A protein surface that mixes hydrophobic side chains with charged ones sets a binder a difficult chemical problem. Nonpolar groups gain from being covered, whereas charges give up favorable contact with water when buried and need a partner in return. The target here, a retrotransposon gag domain-containing protein from Austropuccinia psidii MF-1, presents such a mixture across several helices and a loop. Every structure and every judgment about binding below comes from computation, not from experiment.

The target sequence is: MFQEDFNIPDELIVGKLHSLFTRTTNEWYYKISQDHGKNDWPWWKSEVIAKRANNSWRFKMENAFESAIFNSEKDKPLTWFLKQKDRLSAFHSDLSDSMINMKRLRRCGGELEHAIKFRCVEPCSSEDYINAMEDIITR

The starting design, an 82-residue minibinder, is: SATQEDLDALSEDDKLEVDYEAVEVIDNFIKAWKASGAPKNAKSFIKGLRDEIEENKDGLMPETVFAIRSVADSLTDHYFNN

The binder's second helix runs along target Phe21, Trp41, Lys45 and Arg52, while its other helices cover the stretch from target Phe6 to Phe21. Each design is made from, and compared with, the best one so far, called the baseline.

The first replacement is D19L in helix 2, where the aspartate lies against target Phe21 and forms a salt bridge with target Arg52. Predicted affinity is much higher, and this design becomes the baseline. The leucine settles among target Leu17, Phe21, Trp28, Trp44 and Val48, while binder Glu17 takes over the salt bridge. The likely explanation is that this hydrophobic cluster suits a nonpolar side chain far better than a carboxylate.

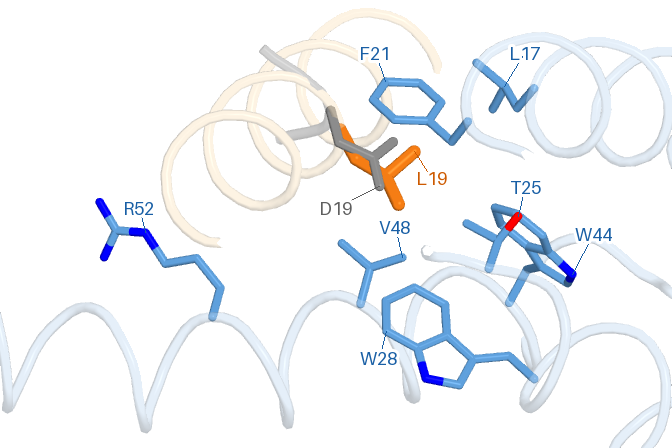
D19L, with the old side chain in gray, the new one in orange, and target residues including Phe21, Trp28, Trp44 and Arg52 in blue. In every panel, a dashed line is a polar contact in that particular model; the text goes by what most predictions agree on, which may be fewer bonds.

The next design combines E17A and Y20F in helix 2 with N41T in a loop. The glutamate pairs with target Arg52, the tyrosine meets target Val48, Ile49 and Arg52, and the asparagine grazes target Phe6. The modelled interaction gets stronger, and all three replacements join D19L in the baseline. Binder Phe20 lies against target Val48, Lys51, Arg52 and Trp57, while the alanine and threonine make only marginal contact. Binder Asp13 now reaches target Trp57 and Lys60, and binder Asp14 pairs with target Arg87. A ring without a hydroxyl may be easier to bury here, but no single replacement can be credited.

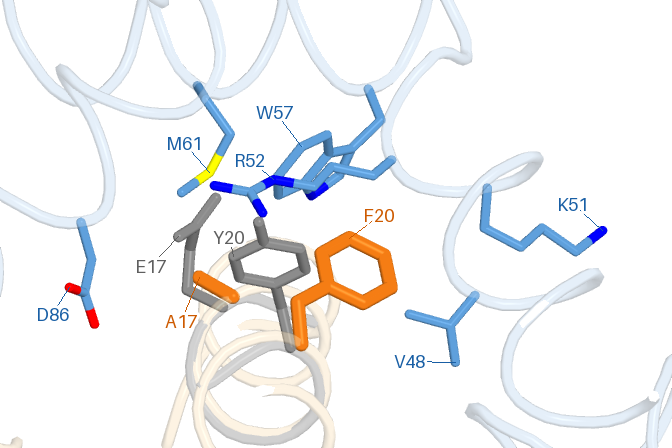
Y20F and E17A near target Val48, Arg52, Trp57 and Asp86, with the old binder laid onto the new pose.

Another design makes L10K in a loop, with V18L and D27N in helix 2. The leucine brushes target Lys83, the valine touches target Phe21, and the aspartate has a hydrogen bond to target Trp41 and a salt bridge to target Lys45. Predicted affinity is much lower. Binder Asn27 keeps the hydrogen bond but cannot form the ion pair, Leu18 still meets target Phe21, and binder Lys10 finds no lasting partner. The salt bridge to target Arg87 also disappears, so lost charge pairing is a plausible contributor.

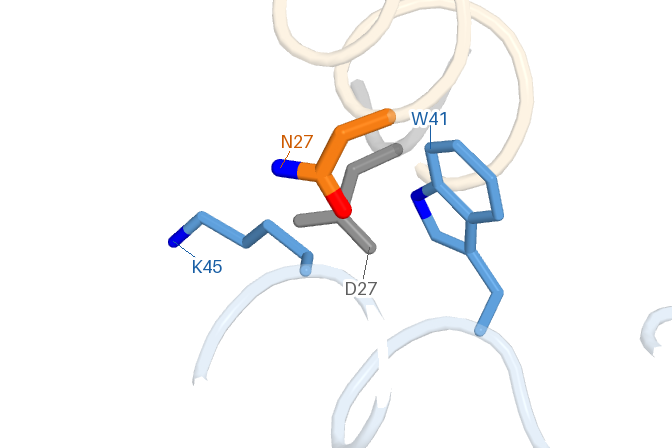
D27N beside target Trp41 and Lys45.

In helix 4, A67R replaces an alanine that only skims target Leu20 and Phe21. The modelled interaction gets weaker. The arginine lies against both residues and hydrogen-bonds to the backbone of target Leu17, but binder Leu7 leaves target Phe21, and binder Glu12 and Leu16 leave target Thr24. Fitting a long, charged group into this nonpolar patch seems to cost more than it adds.

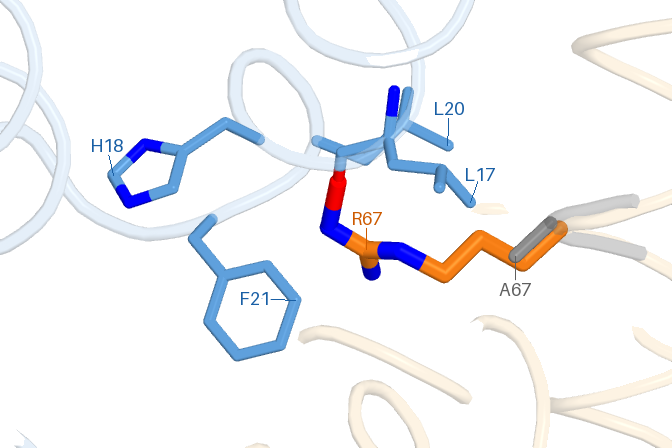
A67R with target Leu17, His18, Leu20 and Phe21.

D14S, K15R and I30R all fall in helix 2. The aspartate pairs with target Arg87, the lysine rests on target Phe21, and the isoleucine contacts target Ile8 and Trp41. Together they give a far lower predicted affinity. The binder shifts position: its Ser14 has no stable contact, its Arg15 hydrogen-bonds to target Thr24 but approaches the like charge of target Arg23, and its Arg30 pairs with target Asp10 while leaving Ile8. Repulsion, a lost ion pair and disturbed packing could each play a part.

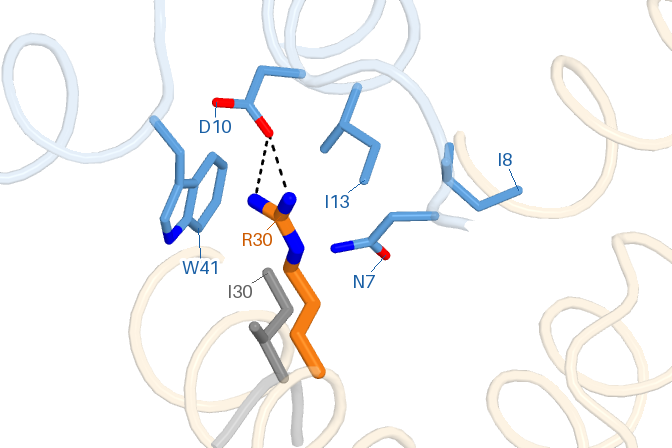
I30R among target Ile8, Asp10, Ile13 and Trp41.

I26R changes a helix 2 isoleucine that sits against target Trp41. The modelled interaction becomes much weaker. The arginine touches target Ile13 instead, and the binder moves, giving up distant contacts with target Thr24, Trp57 and Lys60. A charge with no partner is probably poorly tolerated in these hydrophobic surroundings.

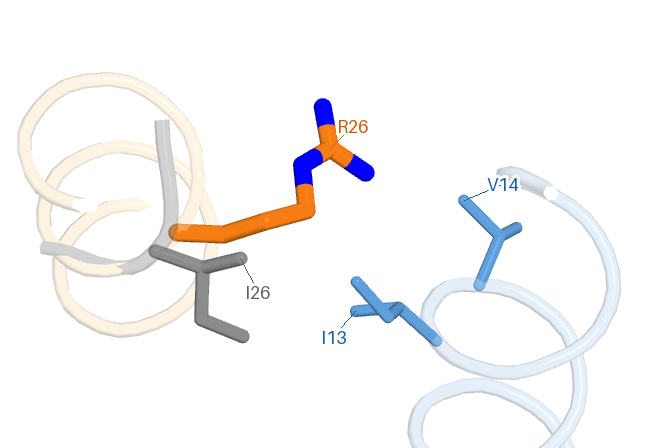
I26R near target Ile13 and Val14, with the old binder superimposed on the new pose.

The replacement M61Y alters a binder loop methionine in contact with target Leu82 and Lys83. Predicted affinity is far lower. The tyrosine touches the same residues, and the contacts do not explain the loss.

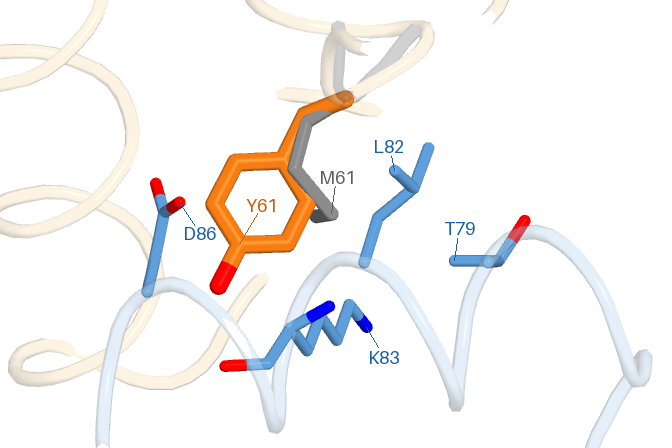
M61Y with target Thr79, Leu82, Lys83 and Asp86.

Back in helix 2, V23Y replaces a valine nestled against target Trp41, Trp44 and Val48. The result is a much weaker modelled interaction. The tyrosine keeps those neighbors, adds target Leu17 and Lys45, and hydrogen-bonds to target His18. Farther along the helix, however, binder Asp13 loses its packing against target Trp57 and Lys60, and the salt bridge to target Arg87 breaks. The larger ring may keep the helix from seating along its full length.

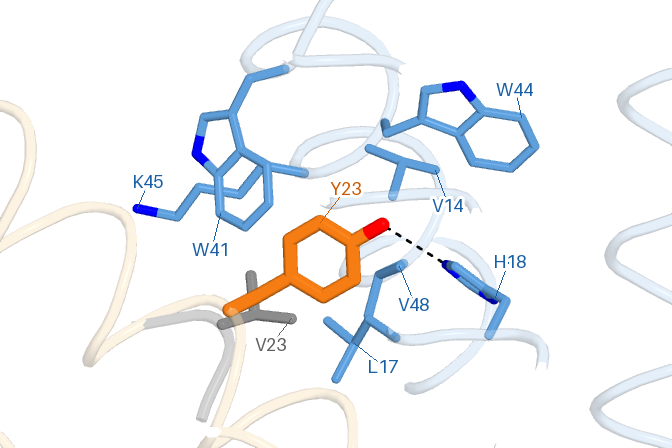
V23Y among target Leu17, His18, Trp41, Trp44 and Val48.

A further design joins D13G and L16I in helix 2 with Y79H in helix 4. The aspartate contacts target Trp57 and Lys60, with a backbone hydrogen bond to the former; the leucine touches target Thr24, Trp28 and Trp57; and the tyrosine covers target Phe6 and Pro9. Predicted affinity comes out much lower. The glycine holds no contact, the isoleucine trades the tryptophans for target Arg52, and the histidine retains only target Phe6. Poorer coverage of the tryptophans is a possible cause, though the three effects cannot be separated.

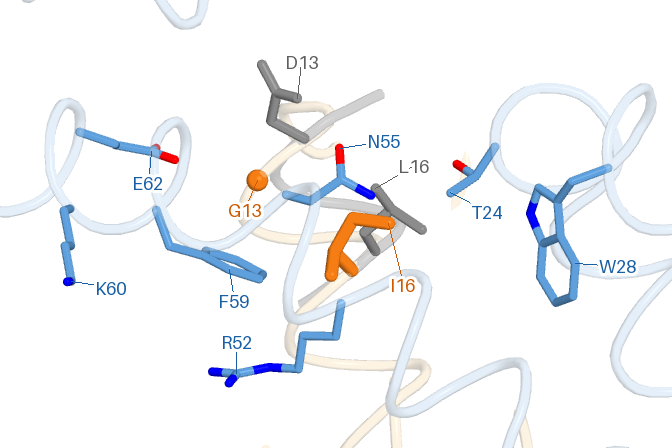
L16I and D13G with target Thr24, Trp28, Arg52 and Lys60.

E12D and D14Y in helix 2 are next combined with A67V in helix 4. The glutamate hydrogen-bonds to target Thr24, the aspartate pairs with target Arg87, and the alanine lightly touches target Leu20 and Phe21. The modelled interaction gets far weaker. Binder Asp12, shorter by one methylene, loses the hydrogen bond, and Tyr14 exchanges the salt bridge for contact with target Lys83. The valine makes fuller contact with the alanine's neighbors, which apparently does not make up for the lost polar links.

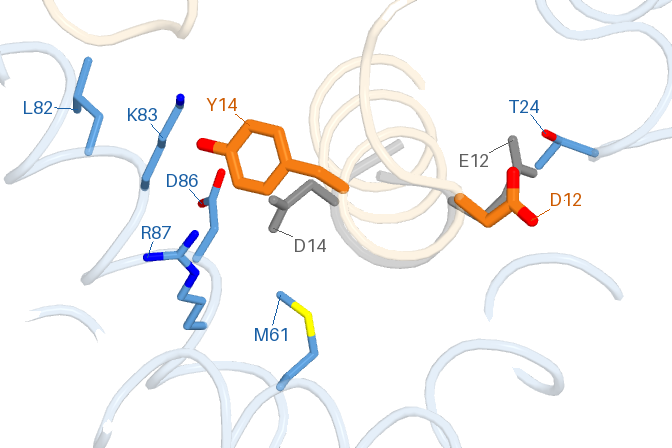
D14Y and E12D with target Thr24, Lys83, Asp86 and Arg87.

I30K, made alone, replaces the helix 2 isoleucine that contacts target Ile8 and Trp41. This design has much lower predicted affinity. The lysine stays on target Trp41 and forms a salt bridge with target Asp10, but it leaves target Ile8, and the binder shifts and loses contacts at target Trp57 and Arg87. Both lysine and arginine at this position find the same aspartate in a displaced pose, suggesting that the ion pair is a poor exchange for the isoleucine's hydrophobic fit.

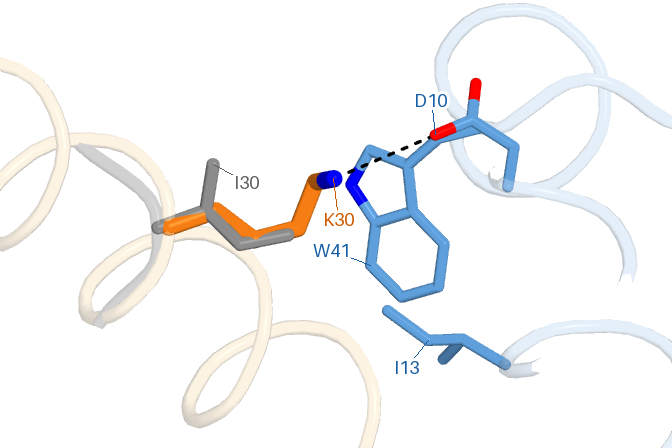
I30K near target Asp10, Ile13 and Trp41, with the old binder overlaid on the new pose.

D13G returns alongside K31Y, also in helix 2, and T41A in a loop. The aspartate engages target Trp57 and Lys60, the lysine lies near the like charge of target Lys45, and the threonine grazes target Phe6. The modelled interaction is much weaker. Neither the glycine nor the tyrosine keeps a contact, the alanine remains marginal, and the salt bridge to target Arg87 is lost. Any relief of repulsion appears to be outweighed. Both designs containing D13G fare badly, perhaps because glycine removes contacts and loosens the helix, but neither isolates it.

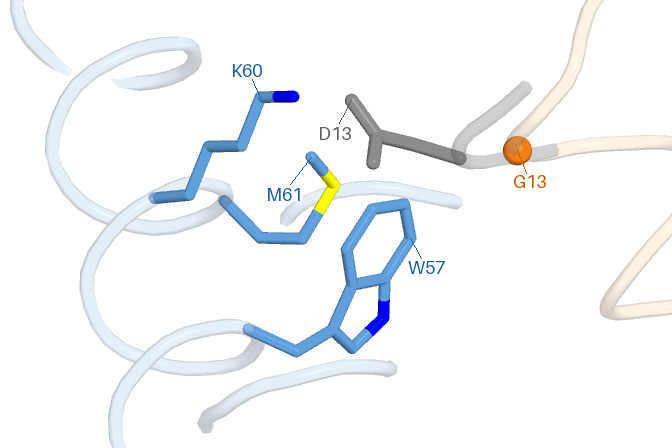
D13G beside target Trp57, Lys60 and Met61.

K40M replaces a loop lysine that scarcely reaches target Phe6. Predicted affinity is essentially unchanged, and the baseline keeps its lysine. The methionine makes the same glancing contact, so this position probably contributes little with either side chain.

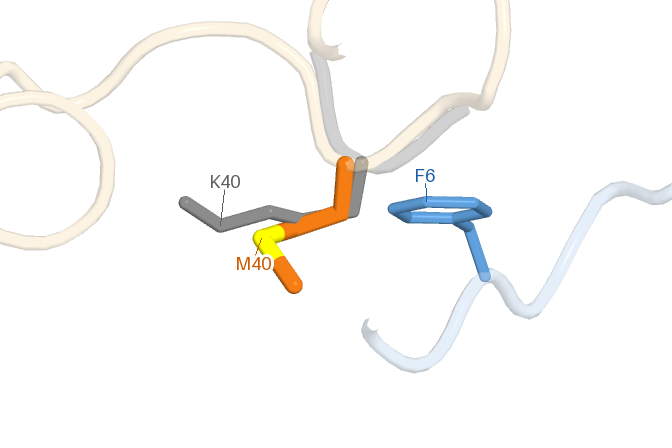
K40M next to target Phe6.

L7F, F20Y and Y79I alter helices 1, 2 and 4. The leucine touches target Leu20 and Phe21; the phenylalanine meets target Val48, Lys51, Arg52 and Trp57; and the tyrosine covers target Phe6 and Pro9. Predicted affinity is lower. Binder Phe7 keeps the leucine's partners, but binder Gln4 loses its hydrogen bond to the backbone of target Leu20, and binder Phe66 leaves that residue. The new tyrosine loses target Lys51, and the isoleucine loses target Pro9. This fits a preference for phenylalanine at binder position 20 without establishing it.

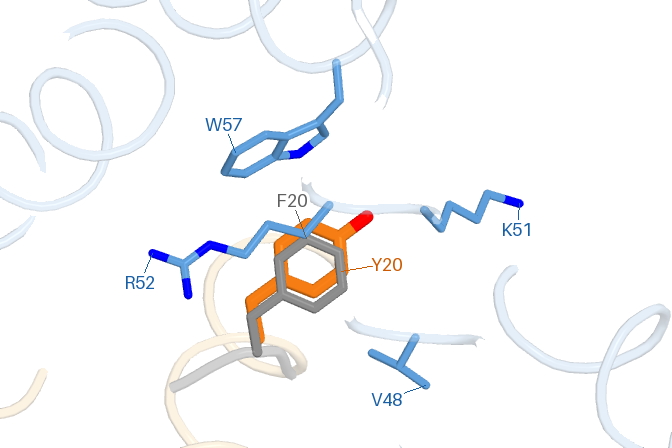
F20Y with target Val48, Lys51, Arg52 and Trp57.

L16Q, F45Q and F66Y lie in helices 2, 3 and 4. Binder Leu16 contacts target Thr24, Trp28 and Trp57; binder Phe45 contacts target Phe6, Ile8 and Ile13; and binder Phe66 rests on target Leu20. With these replacements the modelled interaction gets weaker. The glutamines hydrogen-bond to the target backbone at Arg52 and Ile8, respectively, but give up several nonpolar neighbors, and the tyrosine hardly reaches target Leu20. Because such hydrogen bonds replace bonds to water, they may not repay the lost hydrophobic contact.

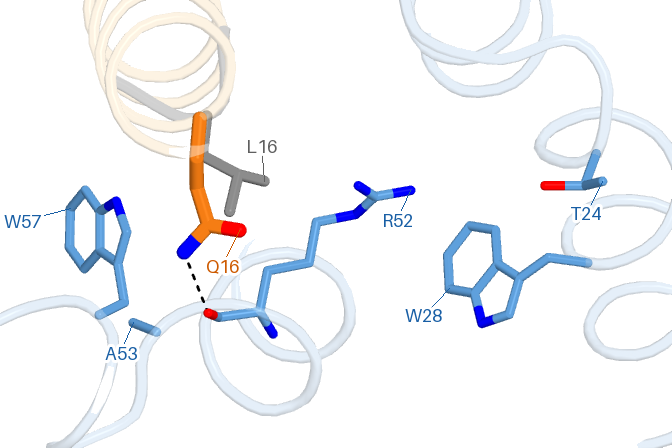
L16Q among target Thr24, Trp28, Arg52 and Trp57.

L19W and I26W in helix 2 are combined with the loop replacement T41D. In the baseline, the leucine lies against target Phe21, Trp28 and Trp44, the isoleucine touches target Trp41, and the threonine skims target Phe6. The design has lower predicted affinity. Binder Trp19 keeps target Phe21 but exchanges the target's Trp28 and Trp44 for its Lys45, Val48 and Ile49. Binder Trp26 adds target Ile13, the aspartate stays marginal, and binder Leu16 leaves target Thr24 and Trp28. The indole rings may be too bulky for the close fit that the aliphatic side chains allow.

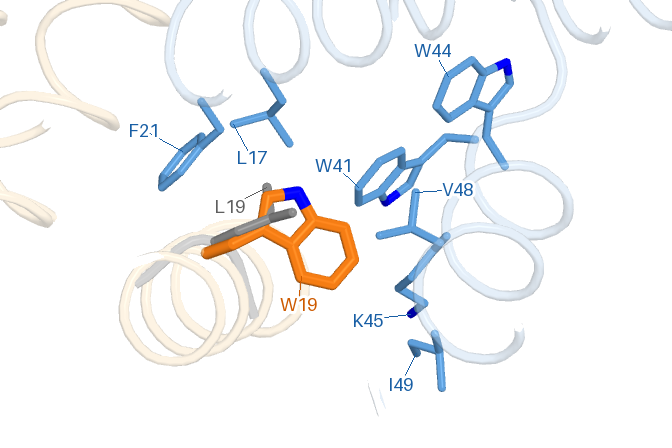
L19W with target Phe21, Trp44, Lys45, Val48 and Ile49.

The best design overall carries E17A, D19L, Y20F and N41T. Its predicted affinity is much higher than that of the starting design, and its interface is modelled with confidence.

Its sequence is: SATQEDLDALSEDDKLAVLFEAVEVIDNFIKAWKASGAPKTAKSFIKGLRDEIEENKDGLMPETVFAIRSVADSLTDHYFNN

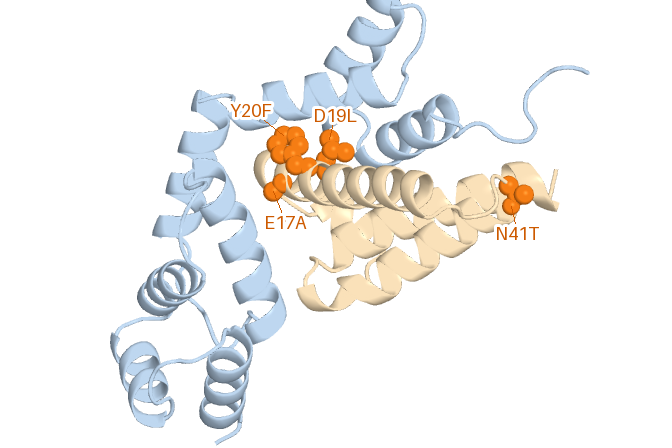
The whole final complex, with the target in pale blue, the binder in pale orange, and the side chains that differ from the start as orange spheres.

Against this target, the predictions favor a helix with a hydrophobic face of well-matched size. The clearest evidence is for leucine at binder position 19, facing target Phe21, Trp28 and Trp44. Single replacements also support a compact valine at binder position 23 and isoleucines at 26 and 30, all beside target Trp41, as well as methionine at binder position 61 and a small alanine at 67. Combined replacements suggest, less firmly, keeping binder Leu16 and Phe20 against target Trp57, and binder Phe45 and Tyr79 over the target loop around Phe6.

Around this face, the favored design keeps acidic residues with specific partners: binder Glu12, Asp13, Asp14 and Asp27 meet target Thr24, Trp57, Arg87 and Lys45, respectively, although none is tested alone. The predictions disfavor charges at binder positions 19, 26, 30 and 67, large rings in place of snug aliphatic side chains, and new hydrogen bonds or salt bridges gained at the expense of hydrophobic packing.